Interviewer: What surface of the target does the binder cover?

Designer: The target is a DUF1330 domain-containing protein from Actinomycetes, possibly just one domain of it. The site is a helical stretch with adjoining loops, where acidic side chains mix with hydrophobic ones. All structures and binding outcomes here are computed predictions, not assay results.

Interviewer: The target sequence is: MAKGYWVSVYPAISGPERLTAYDKLAGAAVQAGGGRVLSVGGRVVAHEAGITQRVVLIEFDSFEQAVAAYESEAYQKALVALPDSFERDFRIVEGVERDFRIIGGVY

The starting antibody Fv is: VH: EVQLVESGGGLVQPDGSLRLSCAVSGYKVKHIASLNWIRQTPGKGLEWVASVDSNGKKTYNPSVKGRITISRDGSKNTFYLQMNSLRAEDTAVYYCAKGSPLLLGLEFGVWGQGTLVTVSS VL: DIQLTQSPSSLSASVGDRVTITCRASKSISKNGKNYLNWYQQKPGRAPKLLIYAASNLQSGVPSRFSGSGSGTHFTLTISSLQPEDFATYYCQQGLETPYTFGQGTKVEIK

Modelled complex:
Amino acid sequence: MAKGYWVSVYPAISGPERLTAYDKLAGAAVQAGGGRVLSVGGRVVAHEAGITQRVVLIEFDSFEQAVAAYESEAYQKALVALPDSFERDFRIVEGVERDFRIIGGVY
Amino acid sequence: EVQLVESGGGLVQPDGSLRLSCAVSGYKVKHIASLNWIRQTPGKGLEWVASVDSNGKKTYNPSVKGRITISRDGSKNTFYLQMNSLRAEDTAVYYCAKGSPLLLGLEFGVWGQGTLVTVSS
Amino acid sequence: DIQLTQSPSSLSASVGDRVTITCRASKSISKNGKNYLNWYQQKPGRAPKLLIYAASNLQSGVPSRFSGSGSGTHFTLTISSLQPEDFATYYCQQGLETPYTFGQGTKVEIK
Repeated sequence: MAKGYWVSVYPAISGPERLTAYDKLAGAAVQAGGGRVLSVGGRVVAHEAGITQRVVLIEFDSFEQAVAAYESEAYQKALVALPDSFERDFRIVEGVERDFRIIGGVY
Repeated sequence: EVQLVESGGGLVQPDGSLRLSCAVSGYKVKHIASLNWIRQTPGKGLEWVASVDSNGKKTYNPSVKGRITISRDGSKNTFYLQMNSLRAEDTAVYYCAKGSPLLLGLEFGVWGQGTLVTVSS
Repeated sequence: DIQLTQSPSSLSASVGDRVTITCRASKSISKNGKNYLNWYQQKPGRAPKLLIYAASNLQSGVPSRFSGSGSGTHFTLTISSLQPEDFATYYCQQGLETPYTFGQGTKVEIK
């Protein structure tokens, strides 16, 4: 029952209007893939190597669903609209399993 | 809609070299999770040859390692199979294929039409 | 290397028949509750077409008369009611570890 997550960090954006076509297509593709948006362009506080550029967080019911959504025809078509200059740090990660007990209390 | 089209097959002499191309349309090669070459002979059937992932990591069948190189060119939206020191057993129809790993497993969901490579004796 | 052996190598059947093809792996291709076995259909002169992925999942656009099952080392492809367009050779393939391998194929012919 572990969730899956998209974590996407954008570079400094020159000409943010150039993302309009991508954002429209990607939003539809994420919804069709069962994704739930947790953050899109919200405030960012950065520490150490972090940057304060746009971050997108999306939750899926499983890691497999998150991978399948990226590889879906709908999302791959959205990526054609994403300008090559917007090379993102894009990661798909597995969440922890939910448990009523807290595992070790390590943060 | 993603389409893959192979080219570059033909007749080649033993110990010769050949470069196969797979032109991709509909998707960008840099975002495809797995780009693959698979070959087919009447005697050995289907054989996976090589893969490259979206991070550029390359993997090869040990049967061709050292003689064959997979690569991609994002500016041409194309990926390649460079084959060197060709032998009669390399005679096959070569397919390019888009793979989609399902939790690190590999399946081949979209294929090109194939291109014939003949290594004459 | 993981060897895949299909049975039978060929079969003849009539339109409407139920057809079952098996694939046996030389070692388990199940891991963490996932089955790394895929099925393909290939017609003469054409590229293979993915039918079933992860043992039992129907690829989009594939008729529901096709189904897959199995785990571990034993897998089956079933065609519940054979149609004329199902004349083809069927291959299993493991996607667990390199080198990725295919079965030798099962040719389905109509009587």

Designer: Numbering runs sequentially along each chain, not by an antibody scheme. Binder residues carry VH or VL, and the rest are the target's. The starting Fv has no reliable pose, so its residues have no known partners. Each trial modifies the incumbent, the best design so far.

Interviewer: Trial 1 is VH G26Y/K28T/P101M/L103F, in CDR-H1 and CDR-H3. How does its affinity compare with the incumbent's?

Designer: It is predicted to fall short. Despite the added aromatic bulk, the pose remains uncertain, so contacts offer no explanation.

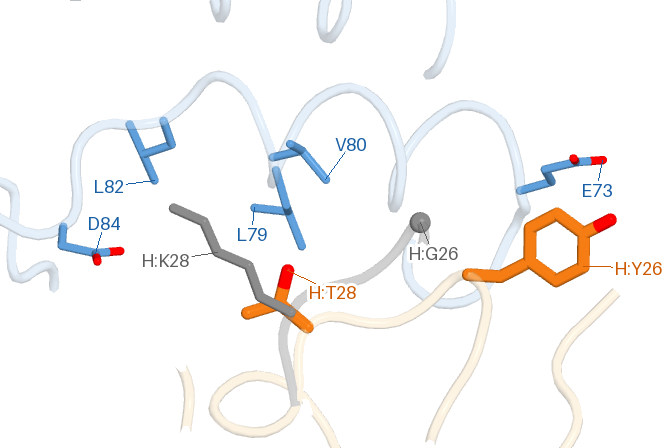
VH G26Y/K28T near target E73, L79, V80 and D84, with old side chains gray, new ones orange and target residues blue. Throughout, dashed lines are the polar contacts of just the one model drawn; the text goes by what most predictions agree on, which may be fewer bonds.

Interviewer: Trial 2 pairs VH N55S in CDR-H2 with VL K34Y in CDR-L1. How does it fare?

Designer: Worse, by prediction. It gives up an amide and a positive charge, and no dependable pose emerges.

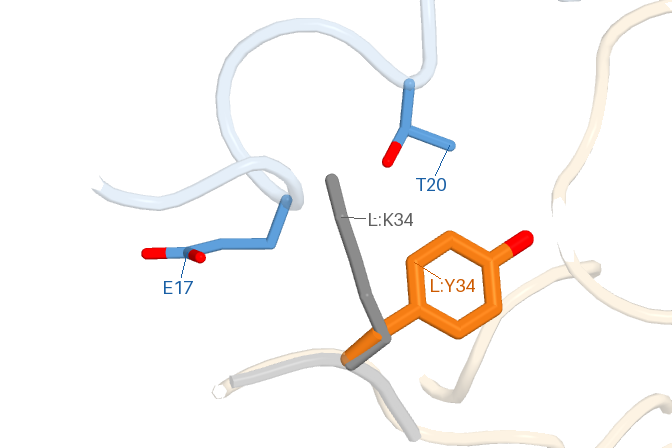
VL K34Y near target E17 and T20, with the old binder laid onto the new pose.

Interviewer: Is binding preserved, improved or reduced in trial 3, VH K28A/S100T/P101R with VL K34R?

Designer: Reduced, in the model. The placement is still unresolved, and no single swap can be blamed.

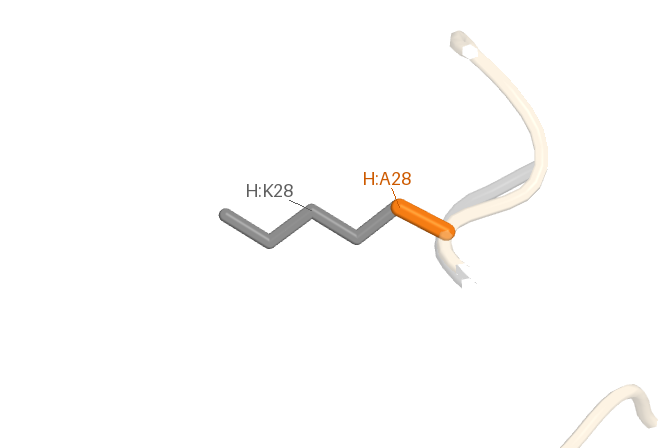
VH K28A, with the old binder laid onto the new pose and no target residue in range.

Interviewer: How does trial 4, VH K28Y/L103F, compare?

Designer: Its computed affinity trails the incumbent's. An aromatic ring in each of the two loops does not settle the pose.

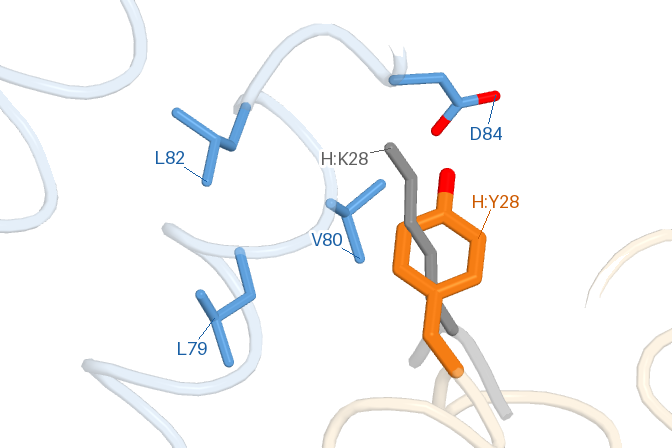
VH K28Y near target L79, V80, L82 and D84.

Interviewer: How does VH K28D/P101L fare in trial 5?

Designer: It is expected to fare worse. Reversing a charge may be unhelpful against an acidic site, but without a trustworthy pose that is a guess.

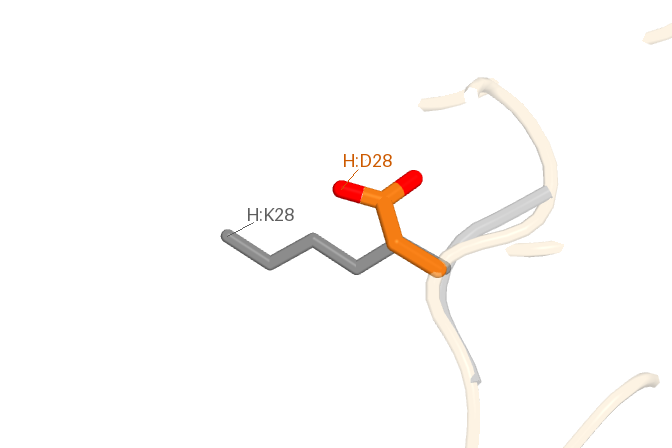
VH K28D, with the old binder laid onto the new pose and no target residue nearby.

Interviewer: What happens to binding in trial 6, VH L102M in CDR-H3?

Designer: Predicted binding drops. Methionine is similarly hydrophobic but more flexible, and there are still no firm contacts to interpret.

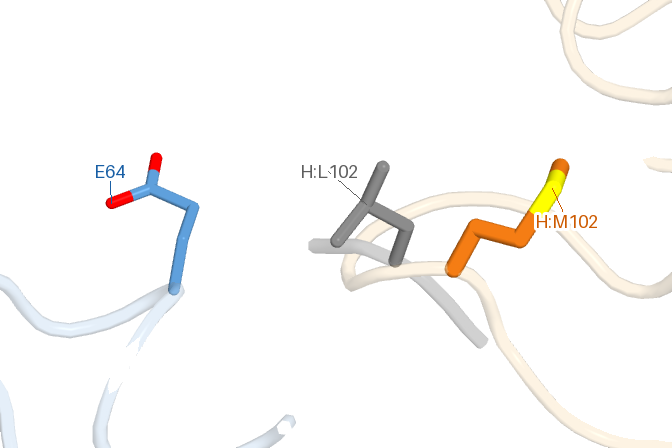
VH L102M near target E64.

Interviewer: Trial 7 is VH K28Q with VL K34E. How does it compare?

Designer: It is modelled to bind less well, again with no clear pose. Losing both lysines may suit the acidic surface poorly. The starting design remains the incumbent.

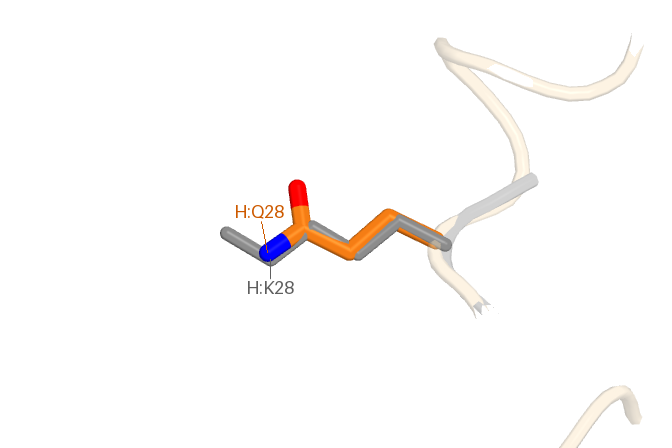
VH K28Q, with the old binder laid onto the new pose and no target residue in range.

Interviewer: How does trial 8, VH L103Y in CDR-H3, fare?

Designer: Better, by prediction, and it becomes the incumbent. A credible pose appears, with VH Y103 against F63. The ring plausibly supplies a broad packing surface. Phenylalanine here came only with other swaps, so the hydroxyl's role is unclear.

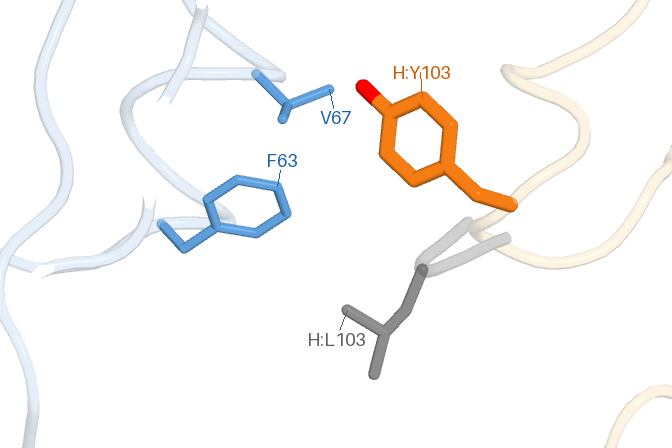
VH L103Y near target F63 and V67, with the old binder laid onto the new pose.

Interviewer: Trial 9 is VH H31Y/A33S, in CDR-H1. VH H31 rests on L79 and makes a backbone hydrogen bond to Q76, while VH A33 grazes E71. What happens to binding?

Designer: It improves in the model, and both swaps stay. VH Y31 keeps L79 and makes a backbone hydrogen bond to Y70, while VH S33 hydrogen-bonds to E71. VH K30 also bonds to the F86 backbone, and VH L102 meets A68. A small hydroxyl suits a carboxylate, though the credit cannot be divided between the swaps.

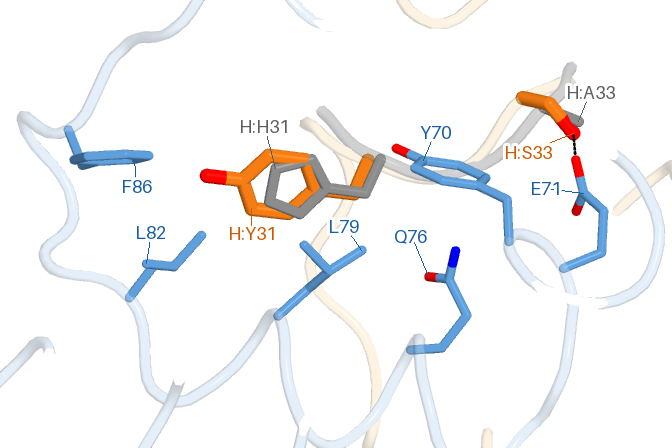
VH H31Y/A33S among target Y70, E71, Q76 and L79.

Interviewer: Trial 10 is VH P101V/L102A. Both old residues lie against E71, and the leucine also touches A68. How does it compare?

Designer: It is predicted to outperform the incumbent and replaces it. Both new residues make backbone hydrogen bonds to E71, and VH A102 nestles against V67 and A68. VH S100 gains a hydrogen bond to E71, and VH Y31 a backbone one to Q76. Removing proline frees a backbone NH, and alanine probably lets the loop sit closer.

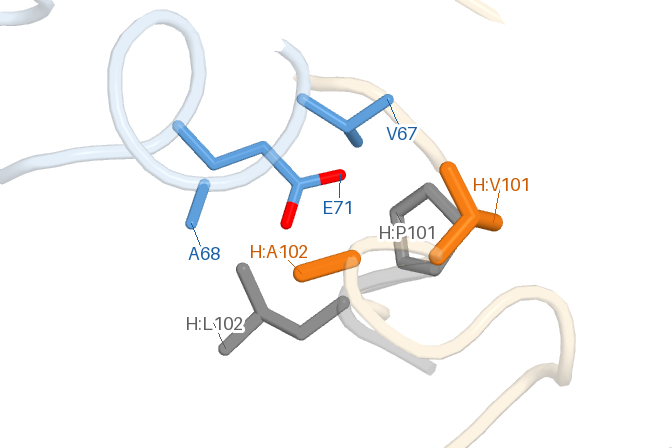
VH P101V/L102A beside target V67, A68 and E71.

Interviewer: Trial 11 is VH Y27R/I32M. VH Y27 leans on Q76, which VH I32 only brushes. How does it fare?

Designer: Far worse, by prediction, and the pose becomes unreliable. The tyrosine's packing or the isoleucine's support of CDR-H1 may be needed.

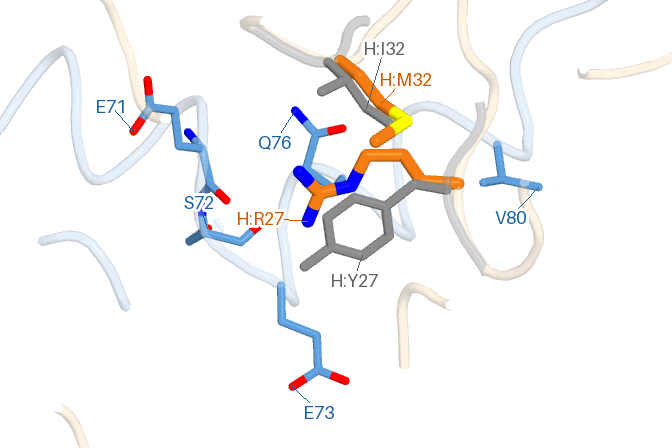
VH Y27R/I32M near target E71, E73 and Q76, with the variant laid onto the earlier design's pose.

Interviewer: Trial 12 is VL N35I, at a CDR-L1 position with no consistent target contact. Is binding preserved, improved or reduced?

Designer: Roughly preserved, in the model, and the incumbent stays. Isoleucine finds no lasting partner either, which probably explains the indifference.

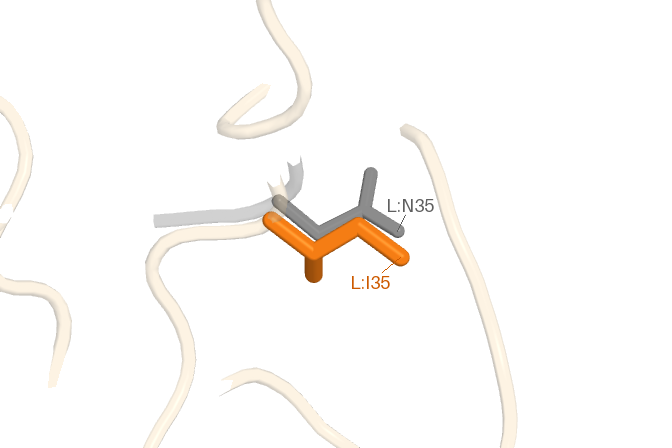
VL N35I, with no target residue close enough to draw.

Interviewer: Trial 13 is VH S100K/V101L. The serine hydrogen-bonds to E71, as does the valine's backbone. How does it compare?

Designer: Its predicted affinity falls short. VH L101 keeps the backbone bond and reaches V67, but VH K100 merely lies against E71, without a salt bridge. VH K30 loses its bond to F86, and VH A102 leaves A68. Opposite charge apparently cannot replace a well-placed hydroxyl, though the leucine may share the blame.

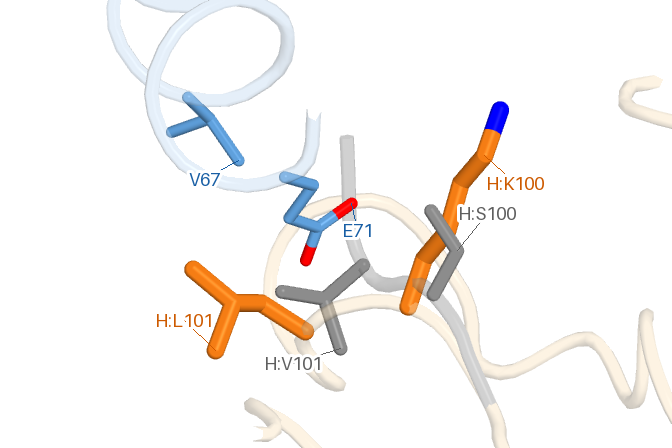
VH S100K/V101L beside target V67 and E71.

Interviewer: Trial 14 is VH S100F, changing that same partner of E71 alone. How does it fare?

Designer: It is computed to fare much worse. The ring presses on A68 and E71, but the serine's hydrogen bond is gone, as is the bond from VH K30 to F86. This position seems to need a small donor rather than bulk.

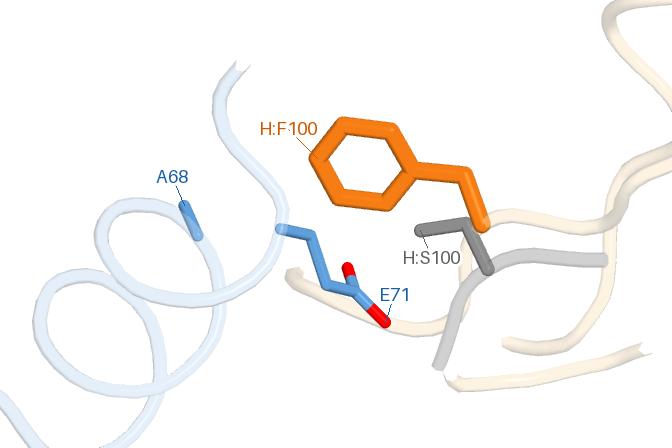
VH S100F beside target A68 and E71.

Interviewer: Trial 15 is VH G56R/L104K/E107S with VL G95S in CDR-L3. Of the old residues, only VH L104 has a steady contact, with F63. What happens to binding?

Designer: Predicted binding improves, and all four swaps carry forward. VH R56, in CDR-H2, forms a salt bridge with E87, and VH Y103 now rests on E64. The other three new residues hold no steady contact, so the leucine's packing is lost. The bridge and a more positive binder plausibly suit this acidic surface, but no swap is isolated.

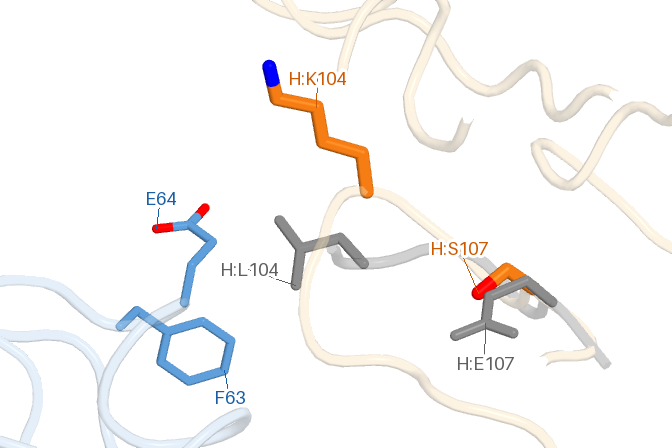
VH L104K/E107S near target F63 and E64.

Interviewer: Trial 16 is VH K57T/G105P, in CDR-H2 and CDR-H3. Neither old residue touches the target consistently. How does it compare?

Designer: It is expected to bind less well. Neither new residue engages the target, while VH A102 gains packing and a backbone bond with E71, and VH Y103 meets Q65. Those contacts do not explain the decline. Lost charge or a constrained loop might.

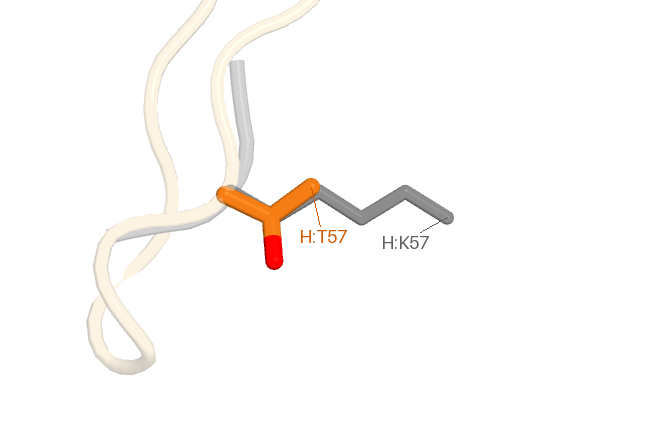
VH K57T, with no target residue close enough to draw.

Interviewer: Trial 17 is VH Y27R/I32V/S100L with VL K34D. VH Y27 lies on E73 and Q76, VH I32 skims Q76, VH S100 hydrogen-bonds to E71, and VL K34 forms a salt bridge with E64. How does it fare?

Designer: Far worse, by prediction, and the pose shifts. VH R27 and VH K98 form salt bridges with E71, the arginine also bonds to Q76, and VH Y103 bonds to E64. But VH L100 hardly reaches V67 and E71, while VH V32 and VL D34 have no steady partner. VH K28 loses its bond to the V80 backbone, and VH Y31 its bonds to Y70 and Q76. The new bridges apparently cannot repay the disrupted network.

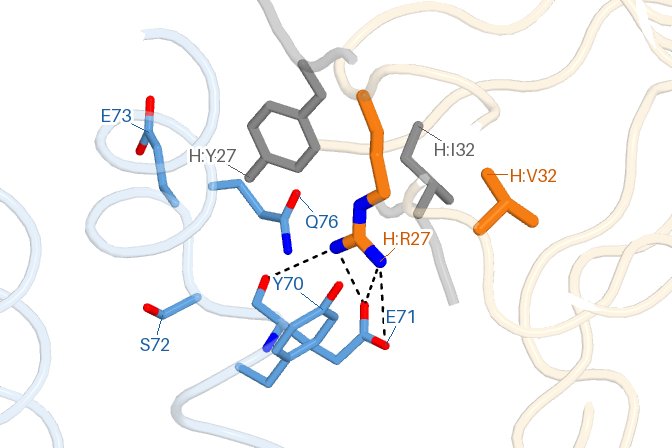
VH Y27R/I32V near target Y70, E71, E73 and Q76.

Interviewer: Which design is best overall?

Designer: The one from trial 15, carrying VH H31Y/A33S/G56R/P101V/L102A/L103Y/L104K/E107S and VL G95S. It is predicted to bind far better than the start, with a confidently modelled interface.

Its sequence is: VH: EVQLVESGGGLVQPDGSLRLSCAVSGYKVKYISSLNWIRQTPGKGLEWVASVDSNRKKTYNPSVKGRITISRDGSKNTFYLQMNSLRAEDTAVYYCAKGSVAYKGLSFGVWGQGTLVTVSS VL: DIQLTQSPSSLSASVGDRVTITCRASKSISKNGKNYLNWYQQKPGRAPKLLIYAASNLQSGVPSRFSGSGSGTHFTLTISSLQPEDFATYYCQQSLETPYTFGQGTKVEIK

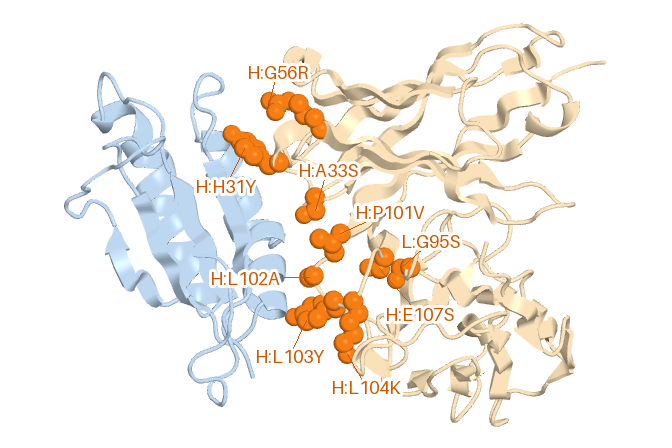
The final complex, with the target pale blue, the binder pale orange and side chains that differ from the start as orange spheres.

Interviewer: What does this target want from a binder?

Designer: The predictions favor surrounding E71 with compact hydrogen-bond donors: serines at VH 33 and 100, plus the backbone of VH V101. They favor a small side chain at VH 102 against V67 and A68, and tyrosines for packing: VH Y27 on E73 and Q76, VH Y31 on L79, and VH Y103 on E64 and A68.

Around that core, they favor positive side chains. VH K28 pairs with D84, VH R56 with E87 and VL K34 with E64, while VH K28 and VH K30 also bond to the backbones of V80 and D84, respectively.

The clearest thing to avoid is bulk at VH 100. Arginine at VH 27 and replacements for VH K28 or VL K34 also look unfavorable, though each comes only alongside other swaps.